Changing a nanobody against a Bacillaceae antibiotic biosynthesis monooxygenase

Target, antibiotic biosynthesis monooxygenase: MQLQLRLLQANEEKGGELFRSLSKVAKSSREENGCIQYVLHRSLEDEDVYVLYETWTDEEALHNHIQSAHYQTYRSEIEPIVKDRSVYKLEKLGS

Starting nanobody, numbered sequentially along the chain: EVQLVESGGGVVQPGGSLRLSCVASRIGYILYVMAWYRQTPGNQRDWLATILVDGKTVYADSVKGRFTVSRDNAKNTVYLQMNSLRPEDTALYYCRDLDNEYWGQGTLVTVSS

Co-folded model of the target and the binder:
């Protein structure tokens, strides 16, 4: 199981555009084989910050996601409007 | 554990050209969505261009028409072709793996007479 958080901070006044792009890719991503979860969040502390919480069945599922048409479209849309980004690859720890 | 390695930097005259390369240090590591950045002392790293897995490219307005990003997936390499270089293009140039948050150490480009 592949678990990751992706944090994206929009340029000033670009938060709405970022949200629209993320909403589209999230909808398509949830339809992929191997997508367990794909949940979009917005920071309560900074309205220009969005977080994707993603869970994939395995590395191949994530690889196929990155190569998908909807992923490529989303990336081309957000590249000029995101000023900061991070991704965290996560291991679930025992309770 | 993965290091991106830039190469091809150097000193050129204004109007000159350089081609930068970016590879991963680990054999078998696949480059997906990749970007080029540059940085001058005391400033943030500036995004220049992104290349998608299918080869689609997006450029910052400051370099559009002069810089071309490309990839050779058989060699697992991403390139930045820089043409019509100007003194203000002098910077440390980085490649970045946008899906795994790896940066290279940078390659220096100096444009001066």
């Amino acid at each position: 199981m592949q678990l990751q958080l992706r944090l994206l901070q929009a340029n000033e006044e670009k938060g709405g555009e970022l949200f629209r792009s993320l909403s589209k890719v999230a909808k398509s991503s949830r339809e992929e084989n191997g997508c367990i979860q794909y949940v979009l969040h917005r920071s309560l502390e900074d309205e220009d910050v969005y977080v994707l919480y993603e869970t994939w069945t395995d590395e191949e599922a994530l690889h196929n996601h990155i190569q998908s048409a909807h992923y490529q479209t989303y990336r081309s849309e957000i590249e000029p409007i995101v000023k900061d980004r991070s991704v965290y690859k996560l291991e679930k720890l025992g309770s | 554990e993965v290091q991106l390695v830039e190469s091809g930097g150097g000193v050129v005259q204004p109007g000159g050209s350089l081609r930068l390369s970016c590879v991963a240090s680990r054999i078998g590591y696949i480059l997906y969505v990749m970007a080029w950045y540059r940085q001058t002392p005391g400033n943030q790293r500036d995004w220049l261009a992104t290349i998608l897995v299918d080869g689609k490219t997006v450029y910052a307005d400051s370099v559009k028409g002069r810089f071309t990003v490309s990839r050779d997936n058989a060699k697992n390499t991403v390139y930045l072709q820089m043409n019509s270089l100007r003194p203000e293009d002098t910077a440390l140039y980085y490649c970045r793996d946008l899906d795994n948050e790896y940066w290279g150490q940078g390659t220096l480009v100096t444009v001066s007479s």

All structures and effects on binding here were computed from a model's assessment of the interface, and none was measured.

Mutant 1 was V53->A. In the nanobody's CDR2, V53 lay against the target's Q72 and hydrogen bonded to it through its backbone. The mutant was expected to be a much weaker binder than the starting design, and it could not be placed reliably on the target. Alanine can make the same backbone bond, so the missing methyl groups were the likelier cause, perhaps because they helped seat the loop.

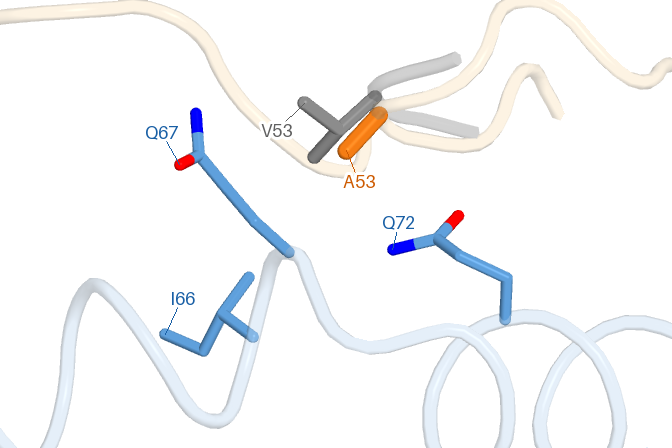
V53->A laid onto the earlier pose near target I66, Q67 and Q72, with the old side chain in gray, the new one in orange and target residues in blue. In every panel, a dashed line is a polar contact in that particular model; a bond that most other predictions lack is treated as absent in the text.

Mutant 2 was L52->I + R96->K. In CDR2, L52 rested on the target's helical Q72 and S76, while R96 in CDR3 hydrogen bonded to the backbone of target R85, despite their like charges. Together, the changes gave a much weaker expected binder with no dependable pose. Both look conservative, but isoleucine branches closer to the backbone and lysine has less reach and fewer hydrogen bond donors. Either could have been responsible.

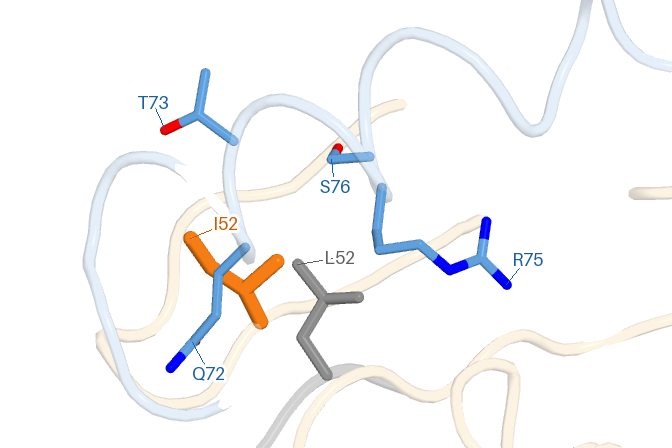
L52->I beside target Q72, T73, R75 and S76.

Mutant 3 was R96->N, which replaced the arginine bonded to the target's R85 backbone with a short, neutral amide. This was expected to be a weaker binder, and its position on the target was uncertain. Removing a positive charge near R85 might have seemed helpful, but asparagine was probably too short to keep the hydrogen bond.

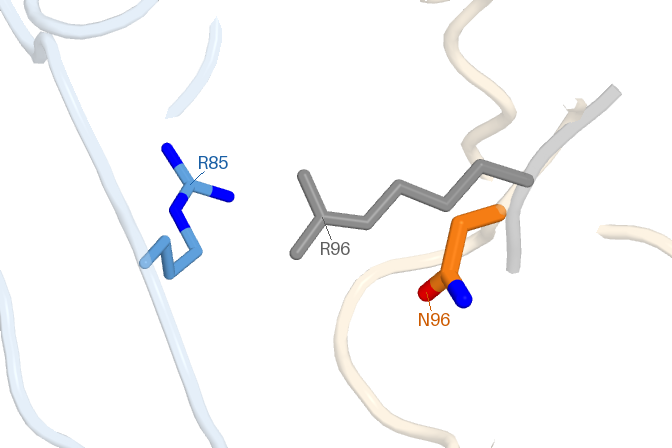
R96->N near target R85.

Mutant 4 tested L52->I alone, at the leucine lying across target Q72 and S76. The prediction was for a much weaker binder, without a settled binding mode. This change was therefore enough to account for mutant 2, leaving the effect of R96->K unknown. Since leucine and isoleucine are similar in size and hydrophobicity, the helix surface probably selected for shape.

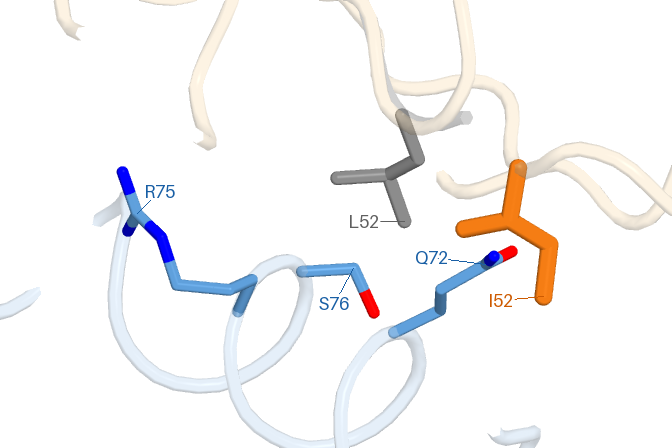
L52->I with target Q72, R75 and S76.

Mutant 5 combined V58->L + D99->T. V58 in CDR2 only grazed target S76, E79 and P80. D99 in CDR3 was more involved, touching target I66, hydrogen bonding to Y71 and forming a salt bridge with R75. The pair was expected to make a much weaker binder, and no trustworthy complex emerged. Threonine may have given up the salt bridge without offering enough packing in return, though the larger residue at 58 could also have contributed.

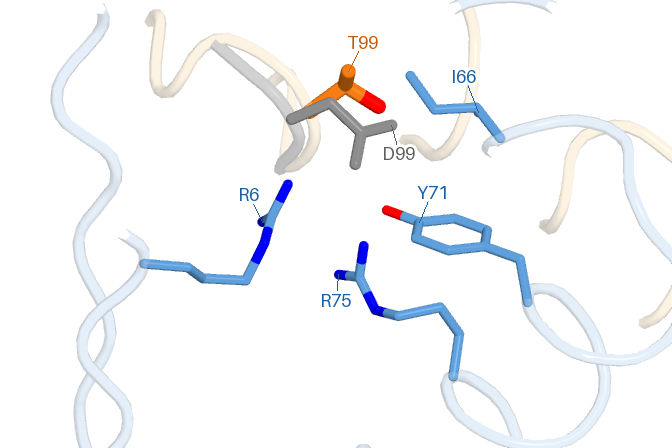
D99->T laid onto the earlier pose among target R6, I66, Y71 and R75.

Mutant 6 was V53->Y, putting an aromatic ring where valine had met target Q72. A much weaker binder was predicted, with no clear docking position. The ring may have been too large for the space beside the helix. With alanine also faring poorly, the site appeared to prefer something close to valine in size.

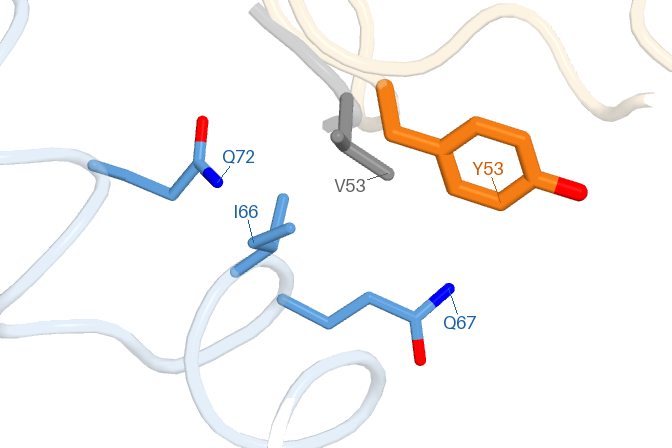
V53->Y laid onto the earlier pose near target I66, Q67 and Q72.

Mutant 7 was V58->T, at the valine that lightly brushed target S76, E79 and P80. It was expected to be a much weaker binder, and the model could not settle on a pose. Threonine nearly matches valine in shape but trades a methyl for a hydroxyl, so a nonpolar surface may have mattered here. The faint original contacts did not explain so large an effect.

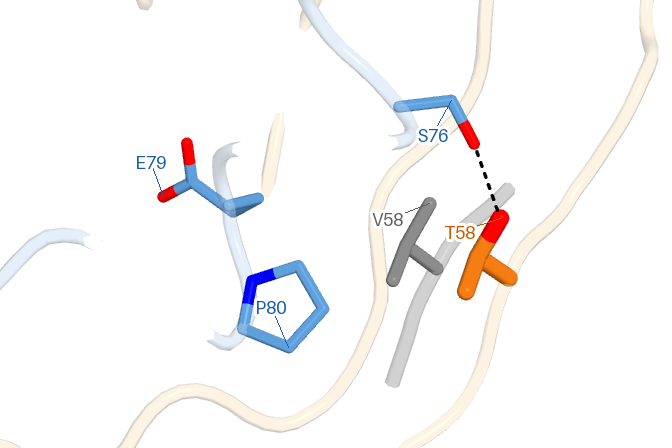
V58->T next to target S76, E79 and P80.

Mutant 8 was D54->N, neutralizing a CDR2 residue that had only marginal contact with target Q72. This one was expected to be a stronger binder and became the current lead. N54 still only skimmed Q72, but nanobody V58 now packed against target E79. Losing a negative charge may have let CDR2 settle more comfortably along a helix that carries the acidic E79, although the contacts at 54 itself offered no explanation.

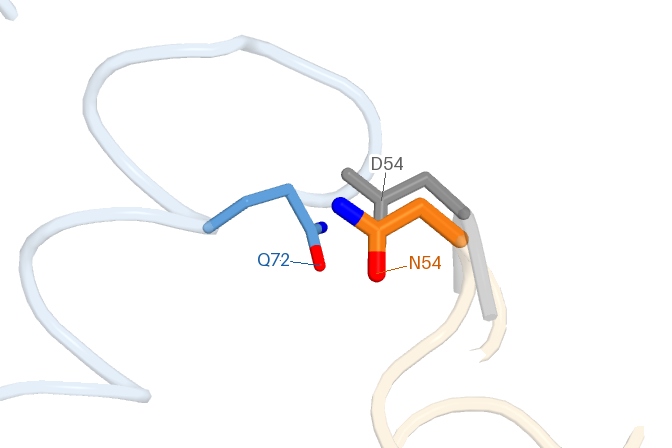
D54->N beside target Q72.

Mutant 9 added N54->L + D99->N to the current lead. N54 sat at the fringe of target Q72, and D99 now formed salt bridges with target R6 and R75 as well as its hydrogen bond to Y71. The expectation was a much weaker binder, with no reliable placement. Asparagine keeps aspartate's shape but not its charge, so it plausibly lost the salt bridges and gained nothing. Leucine at a probably exposed loop position may have carried its own cost.

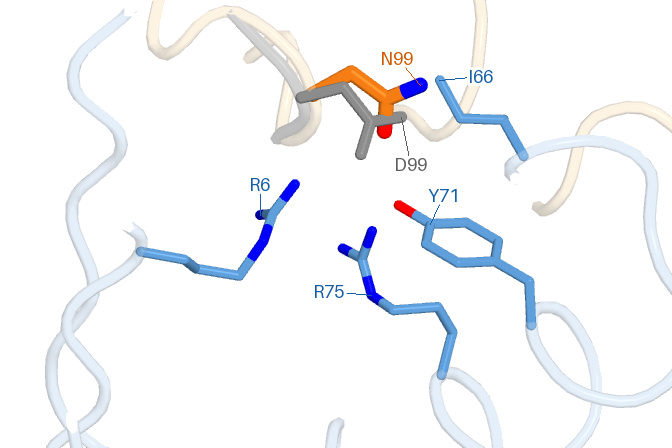
D99->N laid onto the earlier pose with target R6, I66, Y71 and R75.

Mutant 10 was N100->I, in CDR3, where the asparagine hydrogen bonded to K89 on a target strand. Compared with the current lead, it was expected to be a much weaker binder, and its pose was unresolved. An isoleucine side chain cannot accept a hydrogen bond from lysine, and any extra nonpolar contact apparently failed to make up for that.

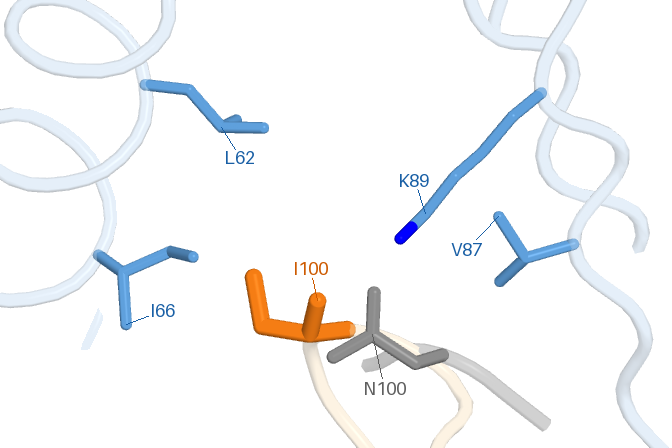
N100->I among target L62, I66, V87 and K89.

Mutant 11 was L98->K. In the current lead, this CDR3 leucine leaned on target R85 and hydrogen bonded through its backbone to R6. The change produced a much weaker expected binder that could not be docked with confidence. A long, positively charged side chain was probably a poor match for a site lined by target R6, R75 and R85.

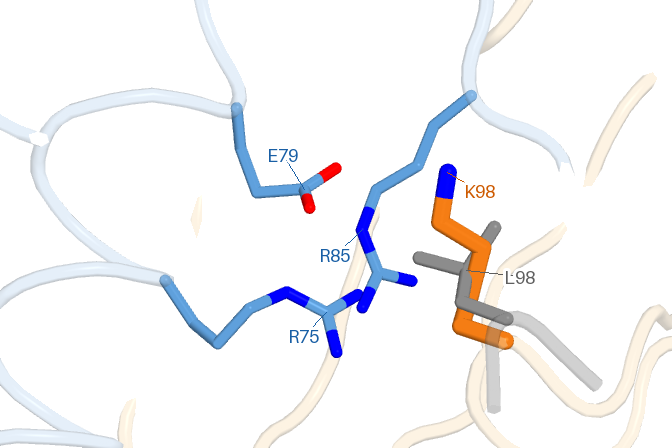
L98->K near target R75, E79 and R85.

Mutant 12 was L98->F + D99->A. These neighbors had shared the target's basic patch, with L98 contacting R6 and R85, and D99 bonding to R6, R75 and Y71. It was predicted to be a much weaker binder, with no convincing arrangement on the target. Phenylalanine may have crowded position 98, while alanine removed the polar group at 99 and left little to pack with. The two effects could not be separated.

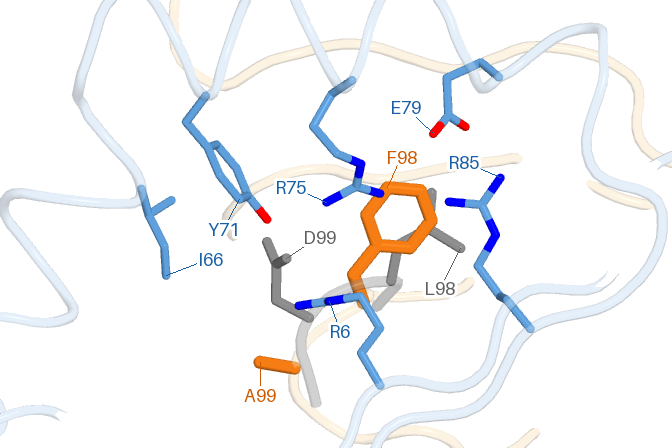
L98->F + D99->A laid onto the earlier pose with target R6, I66, Y71, R75, E79 and R85.

Mutant 13 was L98->S, placing a small polar residue where leucine had contacted target R85 and R6. It was expected to be a stronger binder and took over as the current lead, keeping N54. S98 hydrogen bonded to target R75 and, through its backbone, to R85. Nanobody Y32, V53 and D99 gained packing against target Q67, Q72 and Y71, respectively. Y32 lost a hydrogen bond to target H63, and nanobody R96 no longer held its charge close to R85. Given the results with lysine and phenylalanine, a small neutral side chain probably left the target's arginines room to arrange themselves around the loop.

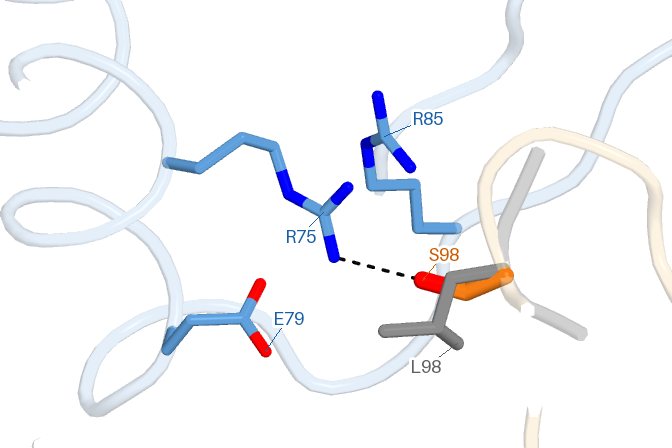
L98->S near target R75, E79 and R85.

Mutant 14 was T50->W + D99->Q. T50 in CDR2 both touched and hydrogen bonded to target E79. D99 lay against target I66 and Y71, hydrogen bonded to Y71 and formed salt bridges with R75 and R85. This combination was expected to be a much weaker binder than the current lead, and it had no well-defined pose. Tryptophan could have disrupted a close fit around E79, and glutamine gave up the charge at 99 without adding a broad packing surface. Neither was tested alone.

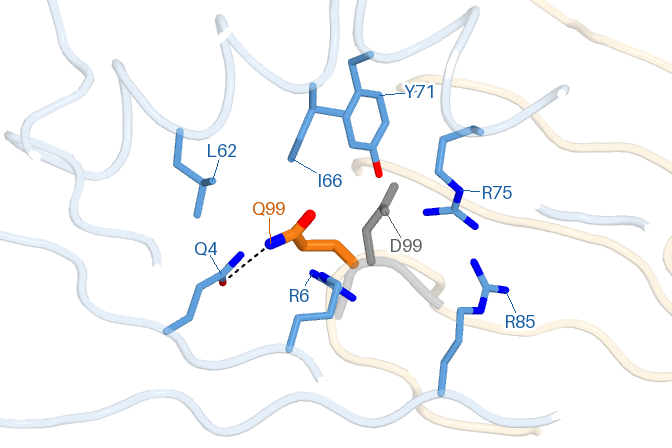
D99->Q among target Q4, R6, L62, I66, Y71, R75 and R85.

Mutant 15 was Y32->I + D99->Y. Y32 in CDR1 rested on target I66 and Q67, while D99 contacted I66 and Y71 and paired with R75 and R85. The result was expected to be a stronger binder, and both changes joined N54 and S98 in the current lead. I32 kept the contact with I66. Y99 packed against target R6, I66 and Y71 and hydrogen bonded to R6 through both side chain and backbone. Nanobody R96 and E101 gained packing on R85, though E101 lost a hydrogen bond to the target's V87 backbone, and the S98 backbone switched from R85 to R75. An acid at 99 was thus dispensable in this setting. The ring may have repaid the lost salt bridges with packing that threonine, asparagine, alanine and glutamine could not supply. The smaller I32 may have made room for it, so the credit belonged to the pair.

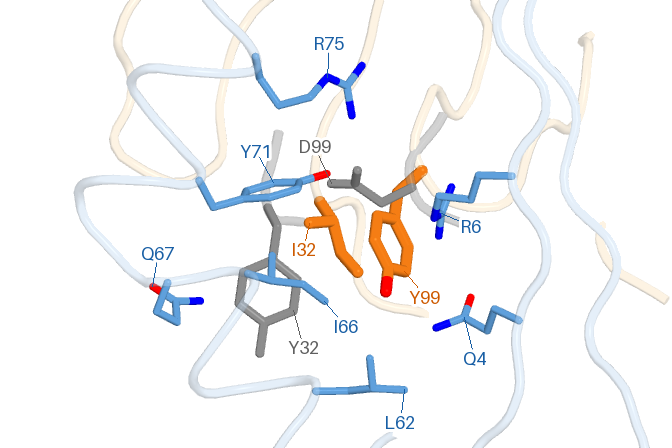
Y32->I + D99->Y with target Q4, R6, L62, I66, Q67, Y71 and R75.

Mutant 16 was S98->L, restoring the original leucine at a position whose backbone now hydrogen bonded to target R75. A much weaker binder was expected, and the model found no credible pose. Leucine can in principle make that backbone bond too, so its bulk was the likelier problem, perhaps more so with Y99 next door. This agreed with the preference for serine in mutant 13.

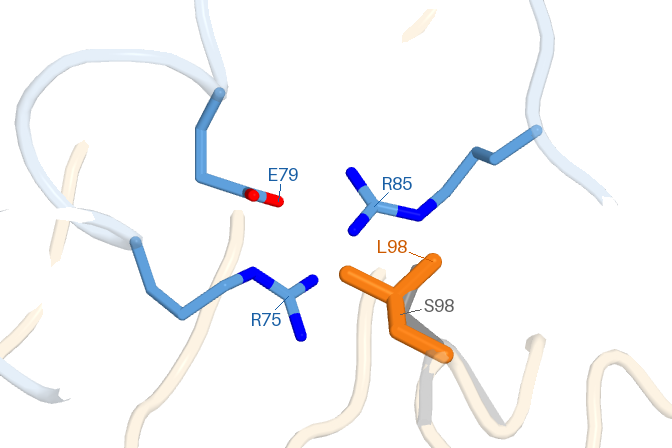
S98->L laid onto the earlier pose near target R75, E79 and R85.

The best design overall was mutant 15, carrying Y32->I + D54->N + L98->S + D99->Y. It had a confidently modelled interface and was expected to be a much stronger binder than the starting nanobody.

Final sequence: EVQLVESGGGVVQPGGSLRLSCVASRIGYILIVMAWYRQTPGNQRDWLATILVNGKTVYADSVKGRFTVSRDNAKNTVYLQMNSLRPEDTALYYCRDSYNEYWGQGTLVTVSS

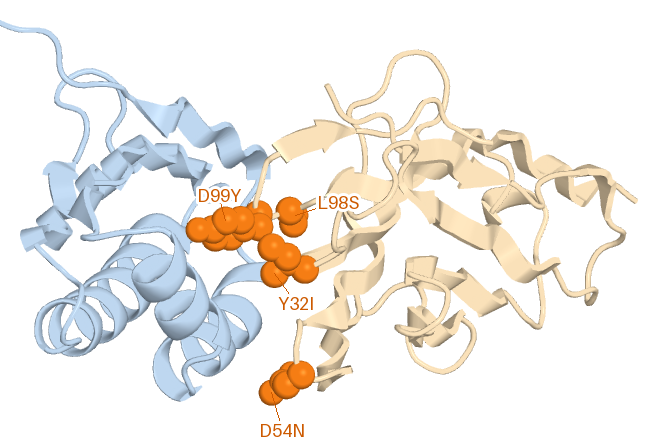
The final complex, with the target in pale blue, the nanobody in pale orange and side chains that differ from the start as orange spheres.

On the target's helical stretch from Q67 to E79, the predictions favored closely fitting, uncharged side chains. That meant leucine at nanobody position 52, valine at 53 and 58, and asparagine over aspartate at 54. Nanobody T50 supplied a hydrogen bond to target E79, with framework W47 packing on E79 and P80 and CDR1 V33 on R75, although none of these three was changed alone.

On the basic surface formed by target R6, R75, R85 and K89, the predictions favored hydrogen bonds and packing more than simple charge pairing. The preferred nanobody residues were a long donor, R96, reaching the R85 backbone, a small S98 beside R75, and a polar N100 for K89. The aromatic Y99 spanned target R6, I66 and Y71, with I32 as its companion on I66. E101, which was never varied, lay along target R85 to V87 and formed a salt bridge with R85.

The predictions argued against isoleucine at 52, a much smaller or larger residue at 53, a hydroxyl at 58, a short side chain at 96, bulk or positive charge at 98, and a hydrophobic residue at 100. Neutral, nonaromatic replacements at 99 also fared poorly, though always alongside another change.